The target is a secretion system C-terminal sorting domain-containing protein from Ignavibacteriota.

Target sequence: MKFYLEQNYPNPFNPSTTIEYKIPDDSFVSLIVYDILGREVKTLVNQQQKPGSYKVLMDGGSLASGTYFYRINYGNKIISRKMLLIK

Starting nanobody, numbered sequentially along the chain: QVQLVESGGGLVQAGGSLRLSCAASGRTSGVYLMGWFRQAPGKEREFVAAIDWDSGFTYYADSVKGRFTISRDNAKNTVYLQMNSLKPEDTAVYYCAARHFPPDSSTGGIKHYWGQGTQVTVSS

Folding the sequences together gives this model.
């Protein structure tokens, strides 16, 4: 099993989308959403996690339409992807 | 590396118009957002406008909505900022900015690139 972060689905989304990732080892994981200015707008995951596949709901109901980024941090490794909220 | 070169700044009277250009070169694959920030003397750099490279979705600061229009020419890797109905408070150095999304998921971080800036002066 490799560490990876999938593209959210659906994309574009309104107002909810699912983010899936896989972690290969026991580690502290954070999954944070940022706006186009790089400001943190949501924390979806911020905890120690065991190896496995994870699905997380991203609820954009309180956010304006536009481009957002979700970034996963697994140990010292980072993956970022963009997502588009269209209300 | 992505290099950004701005042009089109200058002196204009209030109510006038200017068009800024920003050409991107270098490793431009993975650029997903381009836009403009500005910095007036003694103030912090502030967001002006941005365009999503793929979708064309645009973003504007409230202070410029309805007066400024951002657009792109994908063939030239260039974004433009059309500034109409200019006011003295629009006087600033305007910086082109780009965000680069790395293609490799295992080492990914978002990179930020800035141009050198172009002066816009709006006289009353």
């Amino acid at each position: 099993m490799k560490f990876y972060l999938e593209q959210n689905y659906p994309n574009p989304f309104n107002p909810s989308t699912t983010i899936e990732y896989k972690i290969p080892d026991d580690s502290f994981v954070s999954l944070i959403v940022y706006d186009i200015l790089g400001r943190e707008v949501k924390t979806l995951v911020n905890q120690q996690q065991k190896p496995g596949s994870y699905k997380v709901l991203m609820d954009g109901g309180s956010l304006a339409s536009g481009t957002y980024f979700y970034r996963i941090n697994y140990g010292n490794k980072i993956i970022s992807r963009k997502m588009l909220l269209i209300k | 590396q992505v290099q950004l070169v701005e042009s089109g700044g200058g002196l204009v009277q209030a109510g006038g118009s200017l068009r800024l250009s920003c050409a991107a070169s270098g490793r431009t694959s993975g650029v997903y957002l381009m836009g403009w920030f500005r910095q007036a003397p003694g103030k912090e750099r502030e967001f002006v406008a941005a365009i999503d490279w793929d979708s064309g979705f645009t973003y504007y600061a409230d202070s410029v909505k309805g007066r400024f229009t951002i657009s792109r020419d994908n063939a030239k890797n260039t974004v433009y900022l059309q500034m109409n109905s200019l006011k003295p408070e629009d006087t600033a150095v305007y910086y082109c900015a780009a965000r680069h999304f790395p293609p490799d998921s295992s080492t990914g971080g978002i990179k930020h690139y800035w141009g050198q800036g172009t002066q816009v002066t709006v006289s009353s």

All structures and binding changes described here were predicted by computation, and none was checked by measurement.

The first mutant carried Gly108→Leu in CDR3, where the glycine only grazed target Ile78. It was predicted to bind as well as the starting design, which remained the baseline. The leucine found no lasting partner, so the added hydrophobic bulk probably had nothing to bury itself against.

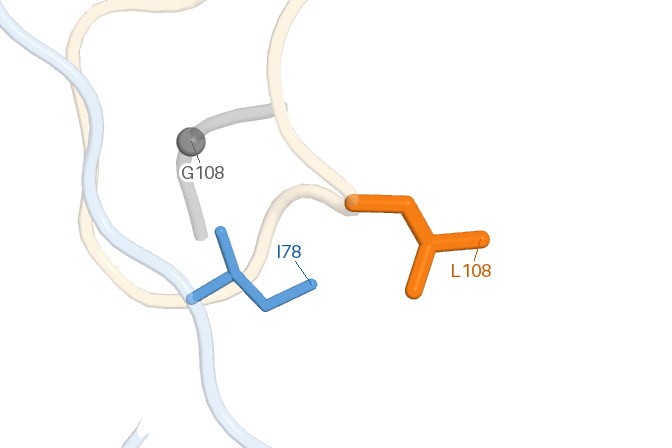
Gly108→Leu near target Ile78, with the old side chain in gray, the new one in orange and target residues in blue. These views use one predicted model apiece and draw its polar contacts as dashes; the text follows the consensus of the predictions, so the two can differ.

Tyr32→Lys/Asp54→Glu/Phe101→Leu altered all three CDRs. Tyr32 had packed against target Phe69 and Lys82, Asp54 had formed a salt bridge with Lys82, and Phe101 had rested on target Ser80 and Arg81. The mutant came out as a weaker predicted hit than the baseline and was dropped. It could not be placed on the target with confidence. A new lysine beside target Lys82 may have been repelled, or the longer glutamate may have misaligned the salt bridge, but the effects could not be separated.

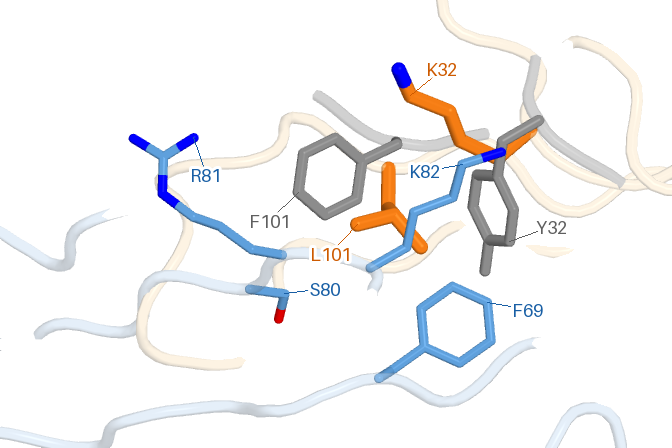
Phe101→Leu and Tyr32→Lys laid onto the earlier pose, with target Phe69, Ser80, Arg81 and Lys82.

Arg99→Thr/Phe101→Leu paired the same leucine with another CDR3 substitution. Arg99 had hydrogen-bonded to the backbone of target Ile36 and Leu37 and leaned on Leu37. The pair likely left complex formation unaffected and was not kept. Leu101 still covered target Ser80 and Arg81, whereas the short threonine lost touch with the target. Either the arginine mattered little in this design or the leucine offset its loss.

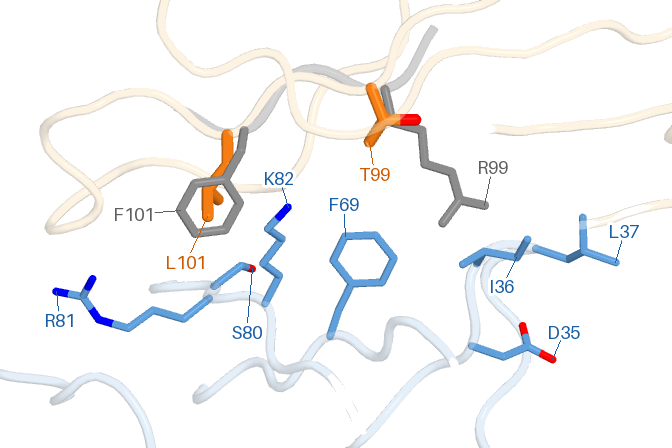
Phe101→Leu and Arg99→Thr, with target Ile36, Leu37, Phe69, Ser80 and Arg81.

Arg99→Pro/Thr107→Ser replaced that arginine again, along with a CDR3 threonine that brushed target Ile78. The model estimated that binding did not change, and the baseline stood. Pro99 packed on target Phe69, Ser107 made no stable contact, and the binder shifted. Phe101 left target Arg81, while binder Tyr32, Pro102 and Gly108 gained backbone hydrogen bonds with target Lys82, Arg71 and Tyr34, respectively. These gains may have balanced the losses.

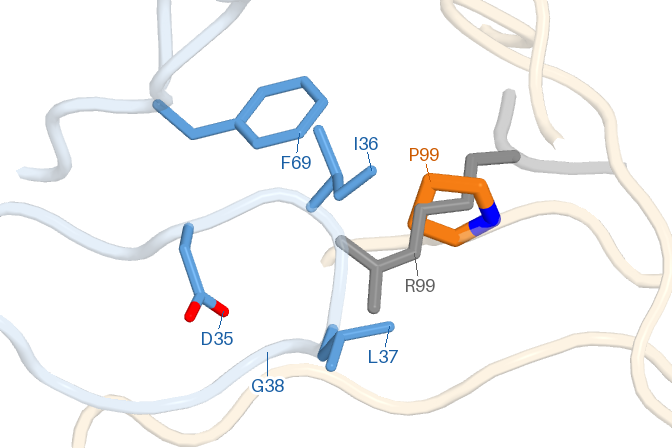
Arg99→Pro, with target Ile36, Leu37 and Phe69.

Tyr32→Ala/Leu33→Val/Pro102→Gly shortened two CDR1 side chains and removed a CDR3 proline. Tyr32 had lain against target Phe69 and Lys82, and Leu33 against Ile36, while Pro102 had no steady partner. The mutant was predicted to be a far better binder and became the baseline. Ala32 and Val33 both packed on target Phe69, and Ala32 formed a backbone hydrogen bond with Lys82. Binder Asp52 also gained packing on Lys82, and Arg99 on Phe69. Smaller side chains plausibly let CDR1 settle closer to the target's strands, although Gly102, which made no contact, may have helped by freeing CDR3.

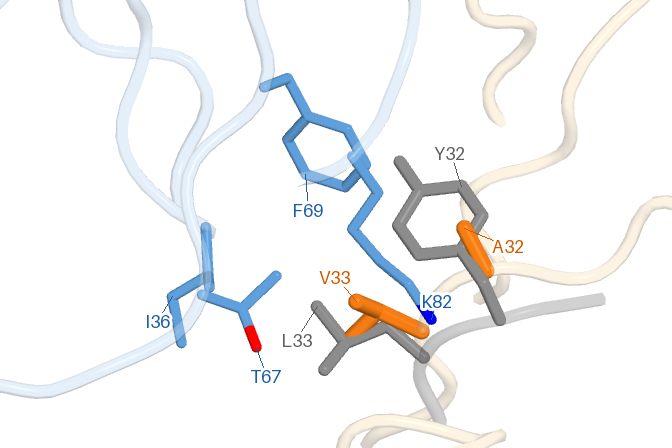
Tyr32→Ala and Leu33→Val, with target Ile36, Thr67, Phe69 and Lys82.

Arg99→Pro was then tried alone. In the new baseline, the arginine hydrogen-bonded to the backbone of target Ile36 and packed on Phe69. The substitution gave a weaker predicted hit and was set aside. Proline kept the Phe69 contact but could donate no hydrogen bond, and the pose moved. Binder Gly109 and Ile110 picked up target Arg71 and Tyr34, but Phe101 lost Arg81 and Lys82, and Ile110 lost Ser80. Shifting apparently cost more now that the binder was better seated.

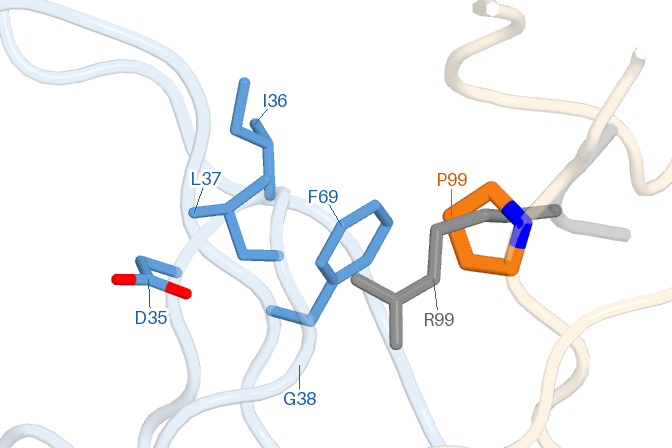
Arg99→Pro, with target Ile36, Leu37, Gly38 and Phe69.

Ser55→Tyr/Arg99→Thr/Ile110→Lys combined the arginine's removal with changes to a CDR2 serine that skimmed target Leu84 and a CDR3 isoleucine that packed on Phe69 and Ser80. The combination likely disfavored complex formation and was discarded. Tyr55 hydrogen-bonded to target Asn11 and packed on Lys82 and Leu84, but Thr99 held no contact and Lys110 only grazed Gly38. Binder Asp52, Phe57 and Phe101 lost packing on target Lys82, Leu84 and Arg81, respectively. The tyrosine may have crowded its neighbors, and lysine was probably a poor substitute for isoleucine against an aromatic ring.

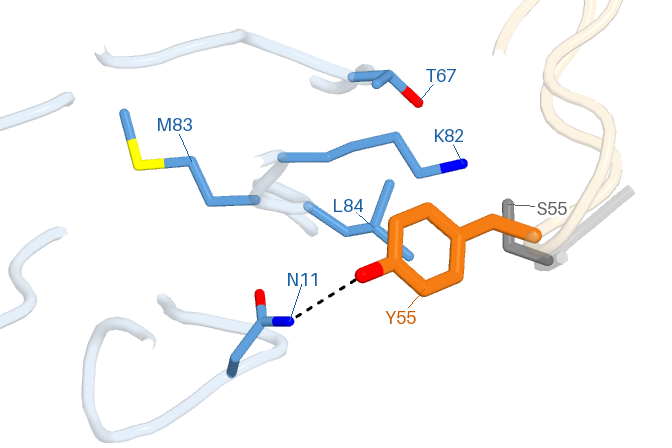
Ser55→Tyr, with target Asn11, Lys82 and Leu84.

Tyr59→Phe/Ser105→Asp removed a hydroxyl from CDR2 and added a charge to CDR3. Tyr59 had packed on target Ile36, Gly66 and Thr67 and hydrogen-bonded to both the backbone and side chain of Thr67. Ser105 had lightly touched target Lys77, Ile78 and Ile79. The model estimated that the pair boosted binding, and it became the baseline. Phe59 kept the packing without the hydrogen bonds, so these may not have repaid the cost of stripping water from the hydroxyl. Asp105 only brushed target Lys77 and Ile78, though its charge may have suited the basic residues nearby.

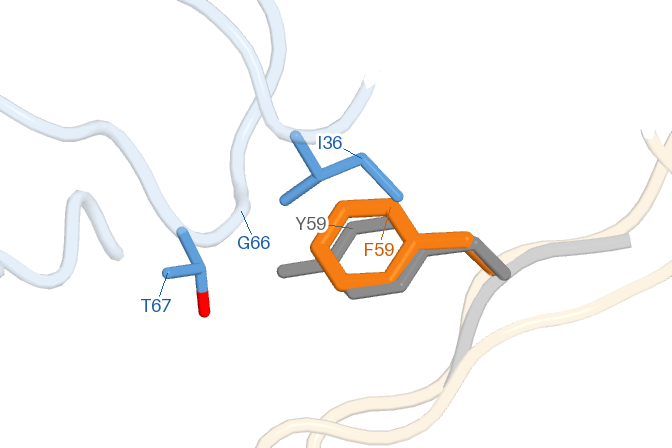
Tyr59→Phe, with target Ile36, Gly66 and Thr67.

Phe57→Leu/Phe101→Leu exchanged two aromatic rings for smaller, branched side chains. Phe57 in CDR2 had spanned target Ser65, Gly66, Leu84 and Ile86, and Phe101 had touched Phe69, Ser80, Arg81 and Lys82. The mutant was predicted to bind worse than the baseline and was not retained. Leu57 reached only target Gly66, and Leu101 only Phe69 and Ser80. Uncovering the hydrophobic Leu84 and Ile86 was a plausible cost, though this mutant alone could not establish it.

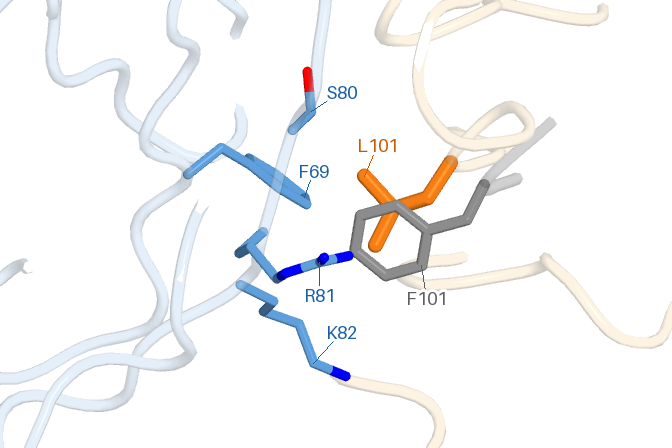
Phe101→Leu, with target Phe69, Ser80, Arg81 and Lys82.

Phe59→Tyr restored the hydroxyl to the ring lying on target Ile36, Gly66 and Thr67, leaving Asp105 in place. The result was a weaker predicted hit, so Phe59 stayed. Tyrosine preserved the packing and regained the hydrogen bonds to Thr67. This isolated a preference for phenylalanine, consistent with a site where burying a polar group cost more than its bonds returned.

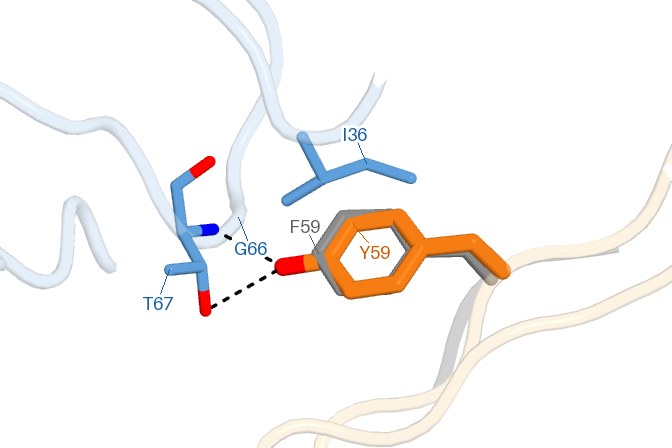
Phe59→Tyr, with target Ile36, Gly66 and Thr67.

Phe101→Leu was next made by itself, replacing the ring that touched target Phe69 and Ser80 through Lys82. It likely favored complex formation and was carried into the baseline. Leu101 kept Phe69, Ser80 and Arg81 and gave up Lys82. The contacts did not explain the gain, though a smaller side chain may have fitted more easily. The result also pointed to Phe57→Leu as the liability in the earlier double mutant.

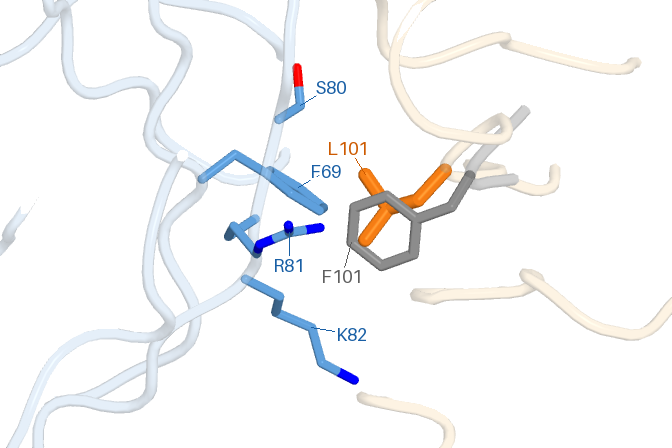
Phe101→Leu, with target Phe69, Ser80, Arg81 and Lys82.

Phe59→Tyr/Pro103→Glu/Asp105→Ser changed the ring on target Ile36, Gly66 and Thr67 together with two CDR3 residues. Pro103 had no regular partner, and Asp105 grazed target Phe3, Ile78 and Ile79. The model estimated that binding diminished sharply, and the mutant was dropped. Tyr59 again hydrogen-bonded to Thr67 but no longer packed on it, Glu103 made no stable contact, and Ser105 stayed peripheral. Binder Asp104 lost the salt bridge to target Arg81 that it held in the baseline, suggesting that changing its neighbors had disturbed the loop.

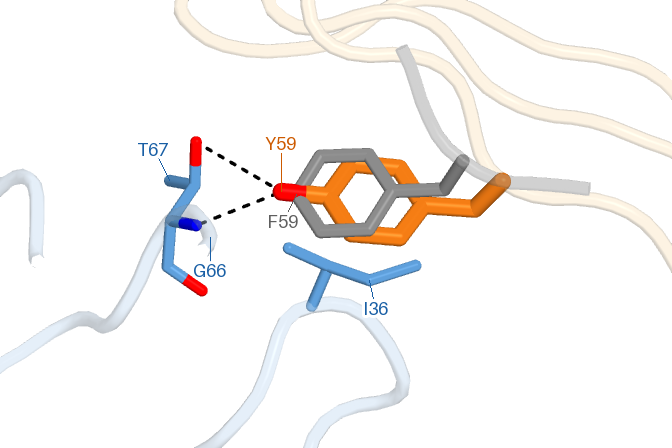
Phe59→Tyr, with target Ile36, Gly66 and Thr67.

Phe59→Tyr was also tested alone in the Leu101 baseline, at the same patch of target Ile36, Gly66 and Thr67. It was predicted to be a worse binder and was not adopted. The packing held and the Thr67 hydrogen bonds returned, again without benefit. The decline was smaller than in the triple mutant, implying that the CDR3 substitutions there had added a cost.

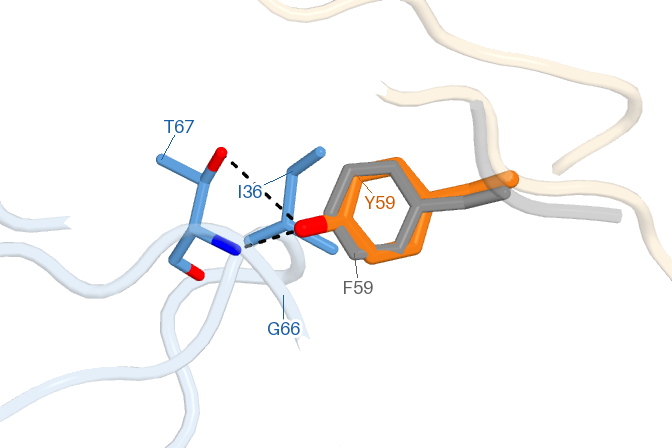
Phe59→Tyr in the Leu101 baseline, with target Ile36, Gly66 and Thr67.

Thr107→Ser removed a methyl group from a CDR3 residue that by now had no consistent contact with the target. The mutant was a comparable predicted hit, and the baseline was unchanged. Serine made no contact either, as expected for a conservative change outside the interface.

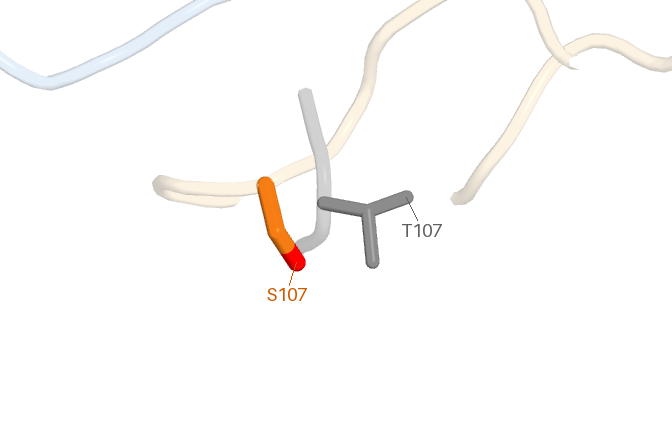
Thr107→Ser, with no target residue close enough to be drawn.

Asp54→His replaced the CDR2 carboxylate paired with target Lys82. It likely disfavored complex formation strongly and was discarded. No reliable pose emerged. Histidine is bulkier and lacks the negative charge, so it presumably could not sustain a salt bridge that helped anchor the binder.

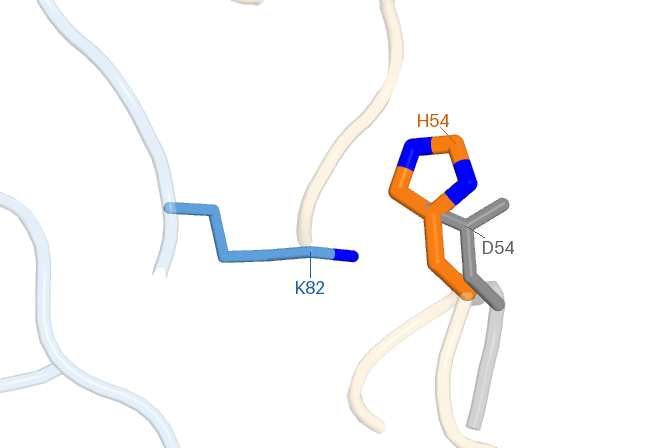
Asp54→His laid onto the earlier pose, with target Lys82.

Arg99→Pro was revisited in this baseline, where the arginine hydrogen-bonded to the backbone of target Ile36 and Leu37 and packed on Leu37 and Phe69. The model estimated that it diminished binding, so Arg99 stayed. Proline retained only Phe69, and the binder shifted again. Binder Leu101 gained a backbone hydrogen bond with target Ser80, while Ile110 and His112 met target Tyr34 and Leu37. However, Ala32 came off Phe69 and the Asp104 salt bridge to Arg81 broke. The arginine seemed to help hold the orientation that these contacts required.

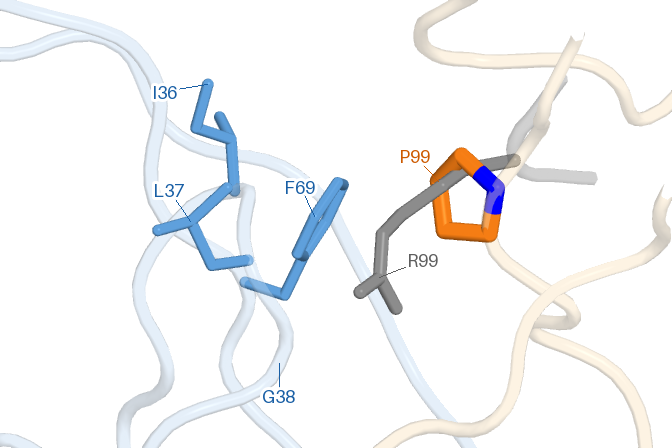
Arg99→Pro, with target Ile36, Leu37, Gly38 and Phe69.

Phe59→Tyr/Asp105→Ser/Lys111→Tyr altered the ring on target Ile36, Gly66 and Thr67, the aspartate grazing Phe3, Ile78 and Ile79, and a CDR3 lysine with no lasting contact. The mutant was predicted to bind far worse and was not kept. Tyr59 bonded to Thr67 as before, while neither Ser105 nor Tyr111 engaged the target. Binder Arg99 traded its hydrogen bond to the backbone of target Leu37 for one to Asp35. A change in the seating of CDR3 may have compounded the hydroxyl's cost.

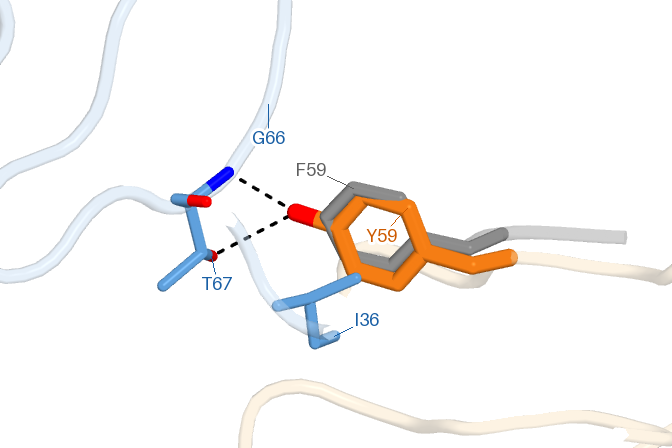
Phe59→Tyr, with target Ile36, Gly66 and Thr67.

Asp105→Ser/Lys111→Tyr changed the same two peripheral residues while keeping Phe59. It gave a weaker predicted hit, though less severely than with Tyr59, and the baseline stood. Ser105 made no steady contact, Tyr111 hydrogen-bonded to the backbone of target Ile36, and Leu101 gained packing on Lys82. Meanwhile, Arg99 lost its bonds to the target backbone, and binder framework Phe37 came off target Leu37. Tyr111 may have displaced the arginine, although the loss of Asp105 could also have contributed.

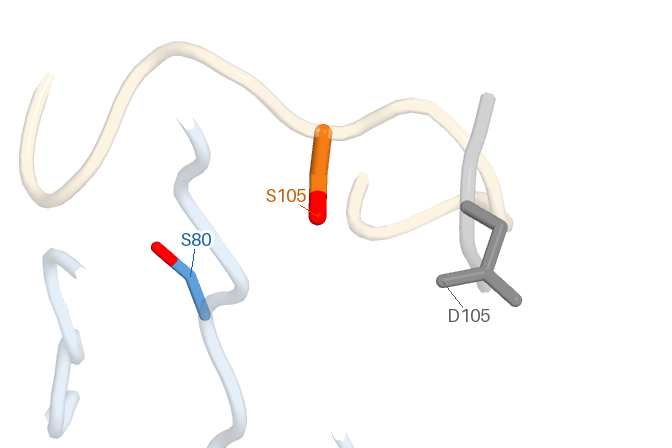
Asp105→Ser, with the old binder laid onto the new pose and target Ser80 drawn.

The best design carried Tyr32→Ala/Leu33→Val/Tyr59→Phe/Phe101→Leu/Pro102→Gly/Ser105→Asp. It had a confidently modeled interface and was predicted to bind far better than the starting nanobody.

Final sequence: QVQLVESGGGLVQAGGSLRLSCAASGRTSGVAVMGWFRQAPGKEREFVAAIDWDSGFTFYADSVKGRFTISRDNAKNTVYLQMNSLKPEDTAVYYCAARHLGPDDSTGGIKHYWGQGTQVTVSS

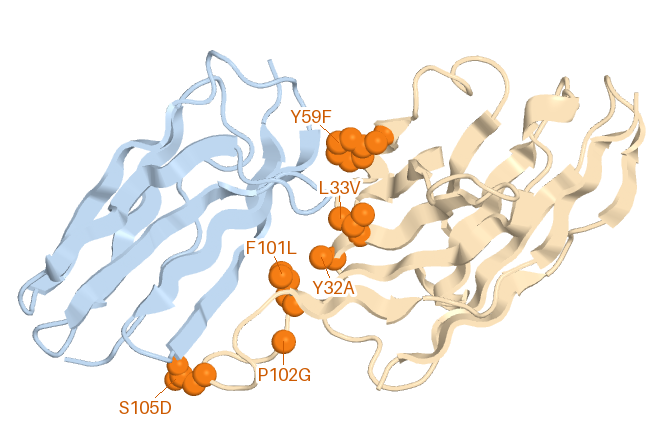
The final complex, with the target in pale blue, the binder in pale orange and side chains that differ from the start as orange spheres.

For this target, the predictions favored nonpolar packing flanked by well-placed charges. Target Phe69 was best covered by compact Ala32 and Val33, introduced together with Gly102, alongside Leu101 and Ile110. Target Ile36 and Leu37 met the binder's framework phenylalanines, Phe37 on Leu37 and Phe47 on both, and accepted backbone hydrogen bonds from Arg99. The patch from target Ser65 to Thr67, with Ile36, Leu84 and Ile86, suited phenylalanines at binder positions 57 and 59. Target Lys82 paired with binder Asp52 and Asp54, and target Arg81 with Asp104. Binder Asp105 appeared worth keeping, though it was never tested alone.

The predictions argued against replacing Asp54, shrinking Phe57, restoring the hydroxyl at position 59, or putting proline at position 99 once CDR1 had been trimmed. Lysines at positions 32 and 110 were suspect, but appeared only in combinations. The substitutions tried at positions 107 and 108 offered nothing, and extra hydrogen bonds alone were a poor guide to predicted binding.